The starting design was a 92-residue minibinder that laid a four-stranded sheet against a YraN family protein.

Target: MVKLSTYELGQKGERIAAAYLRTKGYTIIALNWRQSTLEVDIIAQDQNILVFIEVKYRSDERYGRPAEFITERQMQNLAIAAGHYLEEHKFDGPCRFDVIGIVAKAPPHYSIRHYVDAFFPGW

Starting design: ERERREREEAERVFRELYESASPEERRSLERLAREFRRRRLEADIVRLSGDVVFYREGGEYLVFLDGDDEVDVVMSPDFDELIEAARELLRR

Predicted complex (target, then binder):
């Protein structure tokens, strides 16, 4: 079994998260959206709501659930990136910020927790 | 053609699982079979029941099992590994 790089592990987590969202009826708009230094892991649409999603991937639950490690800085960065996306695409409908935590268990098992509306940036 | 191949593969999966299954596993597989046969197979997603979804993307196979607190996932590029792990989840 080949050990995955940090890049490959991030890609696997995002693939799992995107597949999960599709099974829940979301439309995936963008994966790894970037503009300059701004990044969003997943941009998706849940009916009429535009959702900006941070994916956290962990190989062990001993240090808490993945969502418990999203920092204030990460929240602020995601909110800033979302603001630029909304302006660029002139979206004026409702939006939401979610976190998806993925824990790798004994291969080939994983678990997902989806924190819907995980934070509000105060706009 | 892709749709037909994916449906044929999914049907083969069910047959293999059923033939090797315990009585408890067969109840789950019969439920899965009813949902699978009722749906036209989309290339990437087959909902087997309210709690179980088969998904294929980019050379990987995935099964999702919804739980109360979290969703269990099996993901593998190896179809036989996926099936065995999914059967273990369905036994729970």
């Amino acid at each position: 079994m080949v050990k995955l790089s940090t890049y490959e592990l991030g890609q696997k987590g995002e693939r799992i998260a995107a597949a999960y969202l599709r099974t829940k009826g979301y439309t995936i708009i963008a994966l790894n959206w970037r503009q300059s230094t701004l990044e969003v892991d997943i941009i998706a649409q849940d009916q009429n709501i535009l959702v900006f999603i941070e994916v956290k991937y962990r190989s062990d639950e001993r240090y808490g659930r993945p969502a418990e490690f999203i920092t204030e800085r990460q929240m602020q960065n995601l909110a800033i990136a979302a603001g630029h996306y909304l302006e660029e695409h002139k979206f004026d409908g409702p939006c939401r910020f979610d976190v998806i935590g993925i824990v790798a268990k004994a291969p080939p098992h994983y678990s997902i927790r989806h924190y819907v509306d995980a934070f509000f940036p105060g706009w | 053609e892709r749709e037909r191949r994916e449906r044929e593969e999914a049907e083969r999966v069910f047959r293999e699982l059923y033939e090797s299954a315990s009585p408890e596993e067969r109840r789950s597989l019969e439920r899965l079979a009813r949902e699978f046969r009722r749906r036209r197979l989309e290339a990437d997603i087959v909902r087997l029941s309210g709690d179980v979804v088969f998904y294929r993307e980019g050379g990987e196979y995935l099964v999702f099992l919804d739980g109360d607190d979290e969703v269990d996932v099996v993901m593998s590029p190896d179809f036989d590994e996926l099936i065995e792990a999914a059967r273990e989840l369905l036994r729970r």

The sheet's face covered a target helix, with binder F64 resting on A19, Y20 and T23, while binder E57 and D66 formed salt bridges to target R22 and K24. Along strand 4, binder V71, V73 and M75 made backbone hydrogen bonds to target I112, Y110 and P108. The binder's third helix lay against target P108 and H109.

Every verdict on binding here, like every structure, came from prediction rather than measurement. Swaps name binder residues, and each variant was compared with the baseline, the best design up to that point.

## Variant 1

I45L+R47S+F64V+M75A altered residues touching target R22, the T23 backbone, the patch around Y20, and K12, I16 and Y110. Predicted binding was greatly reduced, and the binder could not be placed reliably. Shrinking both F64 and M75 probably removed much nonpolar packing.

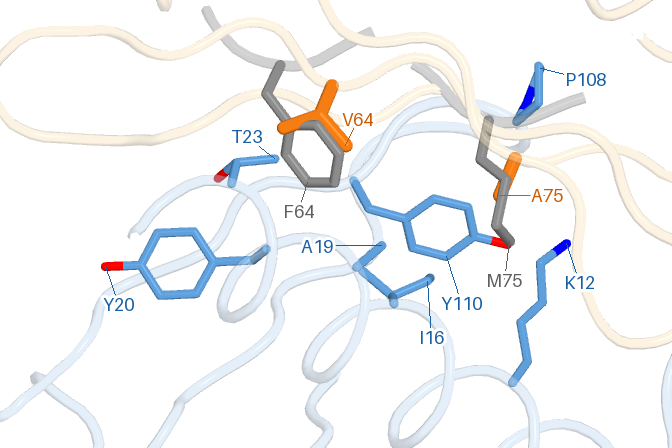
M75A and F64V near target I16, Y20 and Y110, with old side chains gray, new ones orange and target residues blue. Dashes in these pictures mark polar contacts in a single prediction; some don't hold up in repeat predictions, and the text doesn't count them.

## Variant 2

In E9R+L32F+M75F+R87K, only M75 had steady target contacts, with K12, I16, Y110 and the P108 backbone. The variant ranked lower. F75 kept the same partners, so the contacts did not explain the decline.

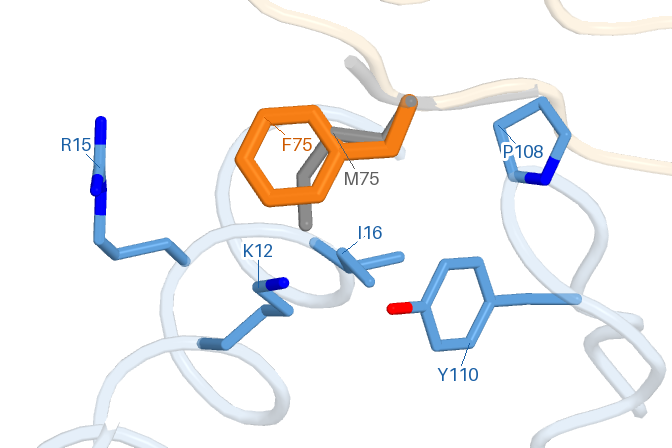
M75F beside target K12, I16 and Y110.

## Variant 3

R47Y+E60D+L62I+V74E replaced a hydrogen-bond donor to target T23, residues grazing R15 and A19, and a valine against P108. It came out far behind in the prediction, with an uncertain pose. Placing a charge against the nonpolar proline ring may have contributed.

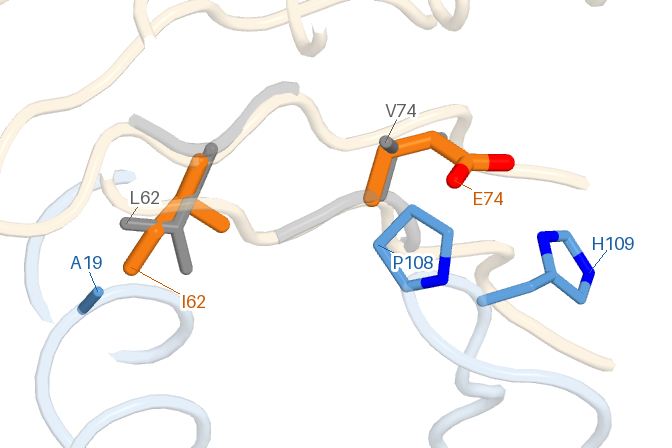
V74E and L62I with target A19, P108 and H109.

## Variant 4

Before L62A+D69R+E70D+L89R, L62 grazed target A19, D69 and E70 bordered target R113, E70 paired with target K105, and L89 touched target H109. Predicted binding was essentially unchanged, and the swaps were not kept. D70 formed a salt bridge with R113, perhaps offsetting the nearby like charge of R69 and lost packing at target K12, P108 and H109.

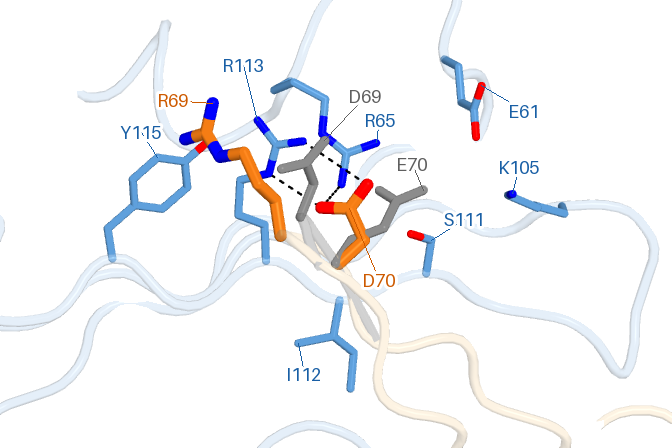
E70D and D69R near target K105 and R113.

## Variant 5

D66G+V73I+E81D+E88K changed the salt-bridge partner of target K24, a valine against Y110 and I112, and glutamates beside P108 and H109. The result was expected to be a weaker binder, and its placement was unclear. Losing the salt bridge or crowding the paired strands could have been responsible.

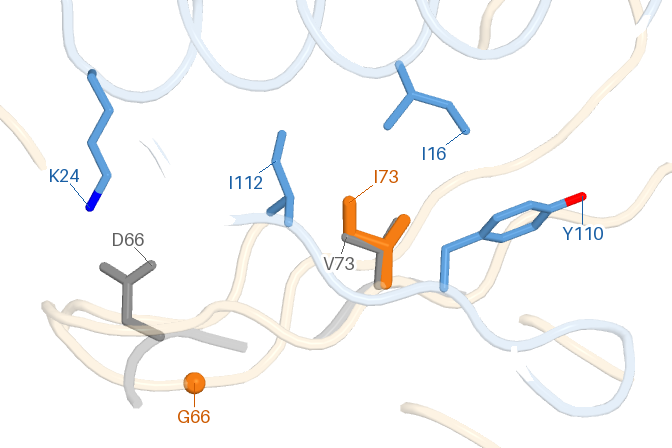
V73I and D66G with target K24, Y110 and I112.

## Variant 6

E60D+L62E+F64I+M75E involved light contacts with target R15 and A19 and broad packing around Y20 and I16. It ranked far lower, with no dependable model of the complex. The new glutamates probably suited this largely nonpolar surface poorly, since burying a charge strips it of water.

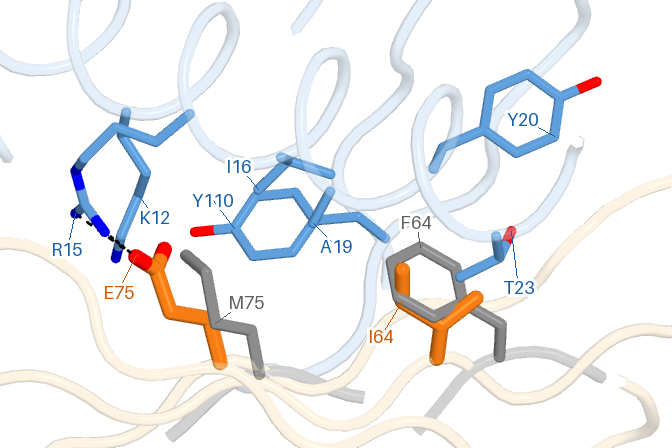
M75E and F64I facing target I16, A19 and Y20.

## Variant 7

R47I+Y55W+V73L+A85L replaced hydrogen-bond partners of target T23 and R22, plus residues against Y110, I112 and P108. The variant was predicted to bind more weakly. L73 reached target I16, but I47 and W55 made no lasting contact, suggesting a loosened hold on the helix.

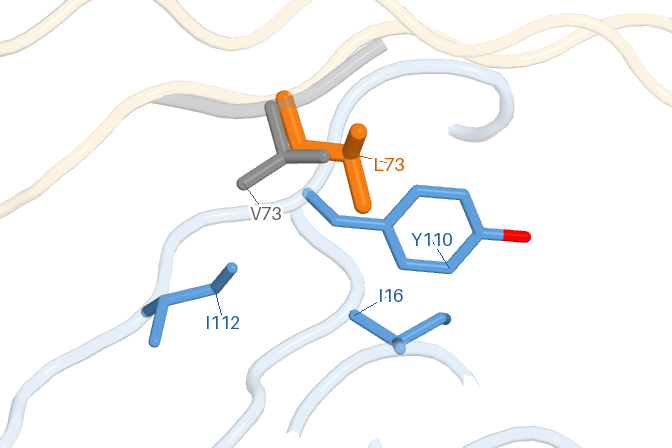
V73L among target I16, Y110 and I112.

## Variant 8

L62M+V71T+V73A+V74A changed a leucine grazing target A19 and the strand 4 valines alongside I112, Y110 and P108. Predicted binding improved, and this became the baseline. M62 settled on A19, T71 reached target Y20, and binder E88 gained a hydrogen bond to target H109. The backbone pairing survived, and smaller side chains may have let the sheet seat better, though no swap was tested alone.

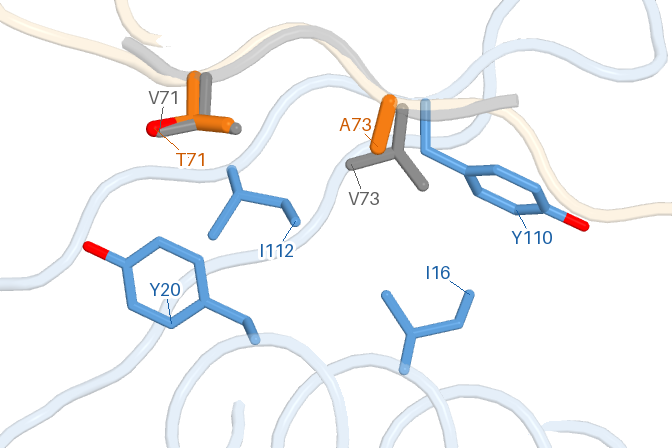
V73A and V71T beside target Y20, Y110 and I112.

## Variant 9

Y55R+M62Q+E70S+A74L altered residues covering target A19, R22 and T23, the glutamate engaging R65, S111 and R113, and an alanine on P108. It ranked far below the new baseline and could not be positioned with confidence. Arginine near target R22 may have been repelled, while serine could not replace the salt bridges.

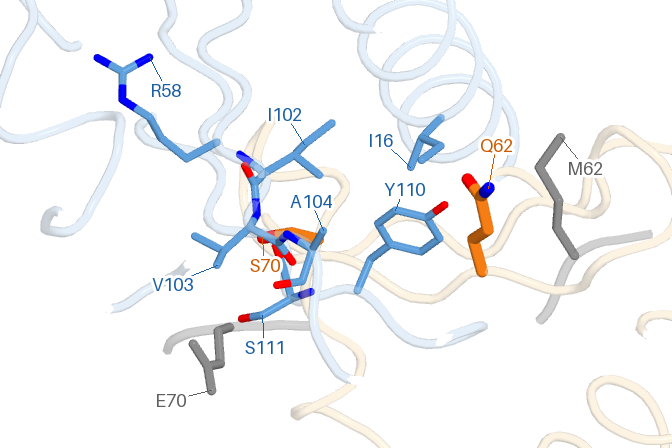
E70S and M62Q, with the variant laid onto the earlier design's pose, and target I16, Y110 and S111.

## Variant 10

R47W+Y55S+D66V+E70L replaced residues bonded to target T23, K24 and R113, along with the ring over A19. Predicted binding was reduced. W47 lost contact, S55 and V66 only brushed the helix, and L70 lay on target S111 and R113 without polar bonds. Lost charge pairing and ring packing were plausible causes.

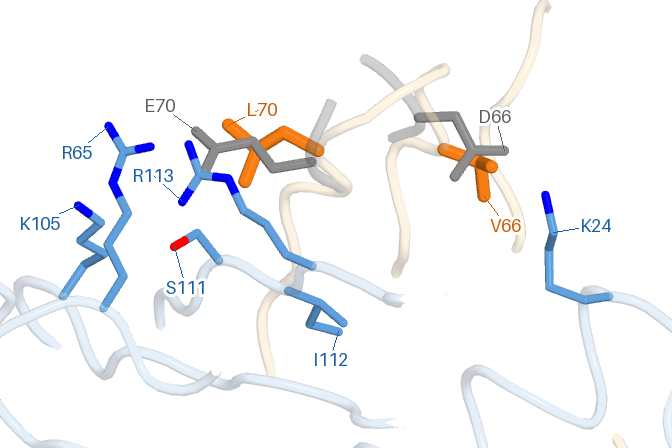
E70L and D66V with target K24, S111 and R113.

## Variant 11

In I45D+R47Y+A74V+A85T, the first two positions bordered target T23 and the others P108. A much weaker binder was predicted. V74 and T85 touched P108, but D45 and Y47 made no steady contact, and binder E88 lost its bond to target H109. The missing hydrogen bonds may explain part of the drop.

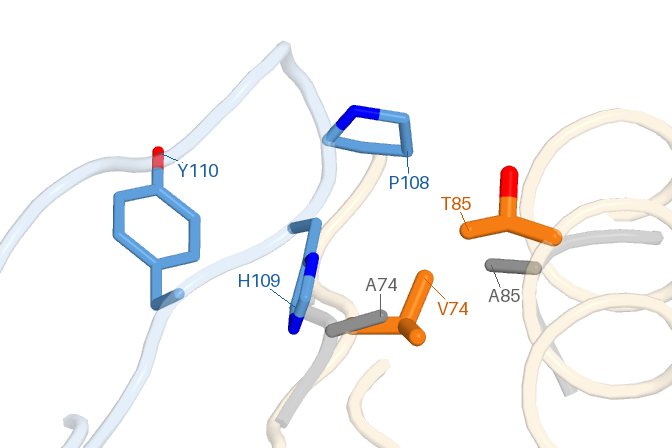
A74V and A85T near target P108 and H109.

## Variant 12

E70A+A73N+E81R+E88H removed glutamates contacting target R113, P108 and H109, and the alanine against I112. This variant fell far behind in the prediction, leaving its pose unresolved. Asparagine may have been too large and polar for the strand junction, and the lost acids may have reduced attraction to this basic site.

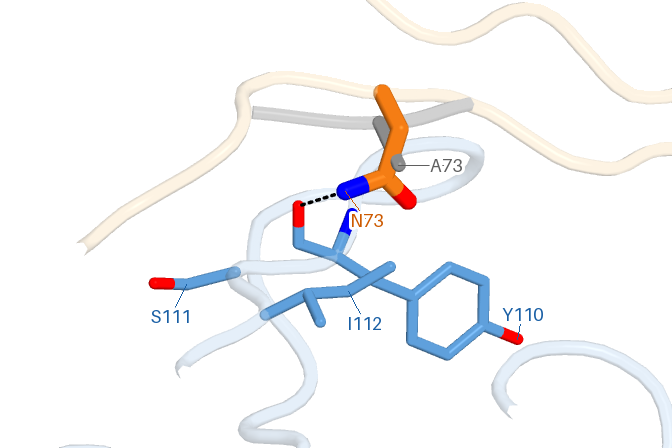
A73N beside target Y110, S111 and I112.

## Variant 13

E70L+A73S+A74Q+L89N changed residues touching target R113, I112, P108 and H109, respectively. Predicted binding was sharply reduced, and no trustworthy arrangement emerged. Polar groups replacing nonpolar packing probably compounded the loss of the E70 salt bridges.

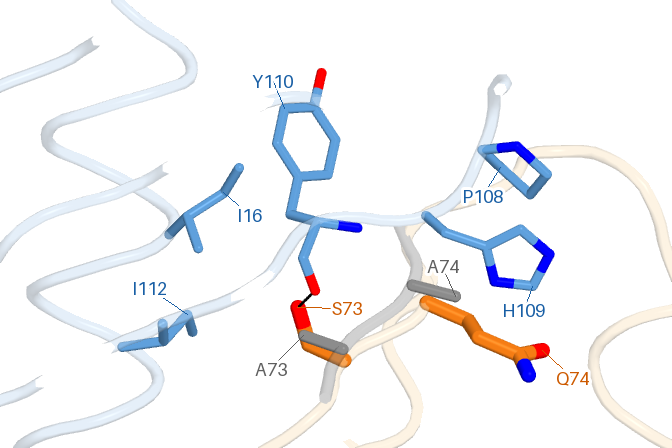
A73S and A74Q with target P108, Y110 and I112.

## Variant 14

R47L+F64M+E81P+A85R altered the hydrogen-bond donor to target T23, the ring against Y20 and I112, and helix residues near P108. It ranked far lower, and its contacts could not be assigned reliably. Methionine may have covered the patch less well, and proline could have distorted the binder's helix.

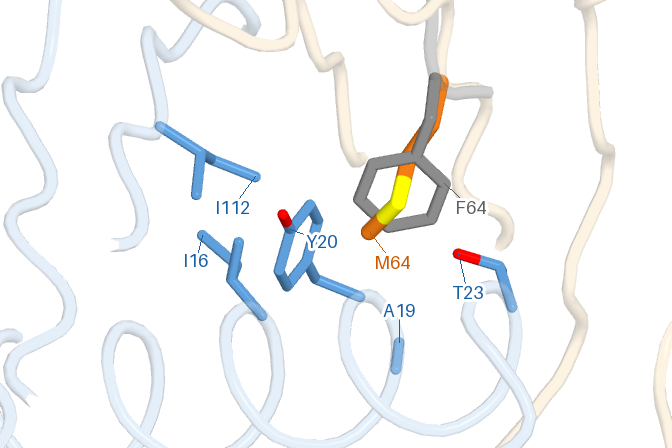
F64M facing target A19, Y20, T23 and I112.

## Variant 15

Before V53F+E70D+D72T+L89N, V53 touched target T23, E70 paired with target R65 and R113, D72 grazed target K105 and Y110, and L89 met target H109. The prediction put this variant behind. F53 still touched T23, but binder R47 lost its bond there. D70 kept only a hydrogen bond to target S111, so missing salt bridges may have mattered, although aspartate had reached R113 in variant 4.

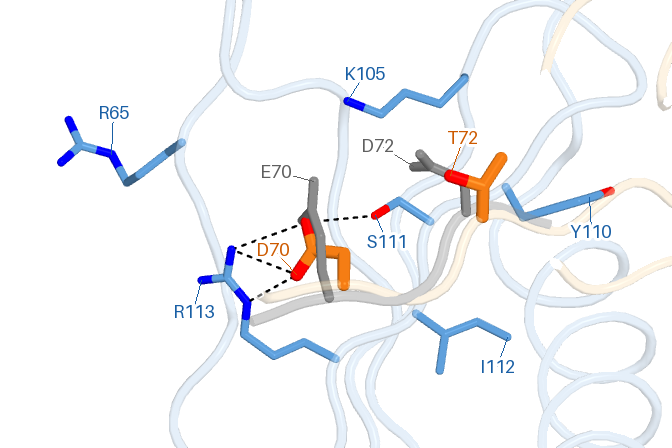
E70D and D72T near target Y110, S111 and R113.

## Variant 16

Y55F+L82I+A85L+L89F changed the ring on target A19, R22 and T23, a leucine outside the interface, and residues by P108 and H109. It was predicted to bind more tightly and became the baseline. F55 kept the ring's contacts, L85 rested on P108, and binder M62 reached target I16. This packing may have outweighed a fainter contact at H109 and the loss of those made by binder R47, A74 and E81.

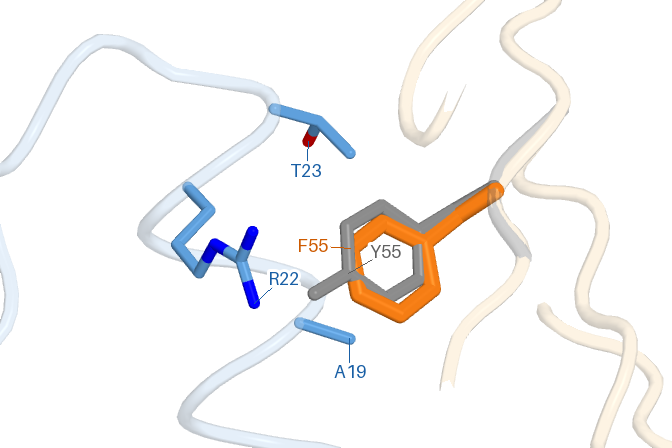
Y55F over target A19, R22 and T23.

## Variant 17

D44L+M62I+F64I+D69H replaced a salt-bridge partner of target R22, residues covering I16, A19 and Y20, and an aspartate grazing R113. Predicted binding was much reduced. I62 shifted to target R15, I64 no longer reached Y20 or I112, and R22 lost its bridges to binder positions 44 and 57. Isoleucine, branched near the backbone, probably lacked the reach of the residues it replaced.

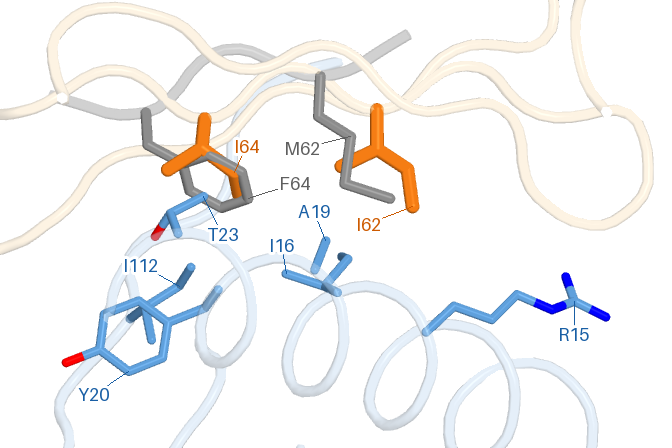
F64I and M62I with target R15, I16, A19 and Y20.

## Variant 18

E57D+E70S+A74L+L85P altered the glutamates paired with target R22 and R113, and residues beside P108. The variant ranked far lower. L74 packed against P108 and H109, but neither D57 nor S70 kept its salt bridge, and binder M62 left target I16. Proline in the binder's helix may have added to these losses.

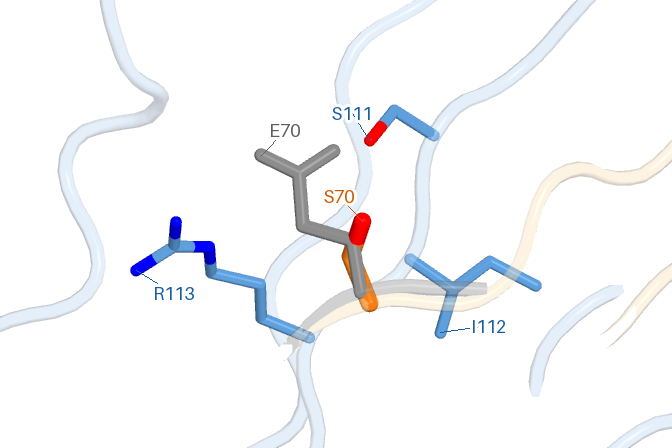
E70S beside target S111, I112 and R113.

## What the target wants

The best design was variant 16, which carried L62M+V71T+V73A+V74A and Y55F+L82I+A85L+L89F. It ranked far higher than the start, and its interface was predicted with confidence.

Final design: ERERREREEAERVFRELYESASPEERRSLERLAREFRRRRLEADIVRLSGDVVFFREGGEYMVFLDGDDETDAAMSPDFDEIIELAREFLRR

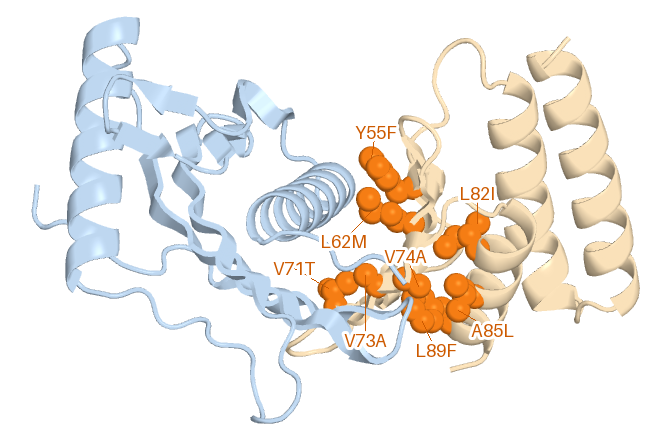
The final complex, with the target pale blue, the binder pale orange and side chains that differ from the start as orange spheres.

The predictions favored an edge strand whose backbone at binder positions 71, 73 and 75 paired with target I112, Y110 and P108, with threonine at 71, alanine at 73 and 74, and methionine at 75. Over the target helix they favored a nonpolar face: aromatic rings at 55 and 64, a flexible methionine at 62, and aliphatic residues at 45 and 53. Leucine at 85 covered target P108. Around the rim they favored acids, with binder D44 and E57 at target R22, D66 at target K24, and E70 at target R113.

Because swaps always came in groups, these preferences remain inferences. The predictions disfavored variants that gave up the ring at 64, put charges into the nonpolar face, made position 73 bulky or polar, removed rim acids, or placed proline in the third helix.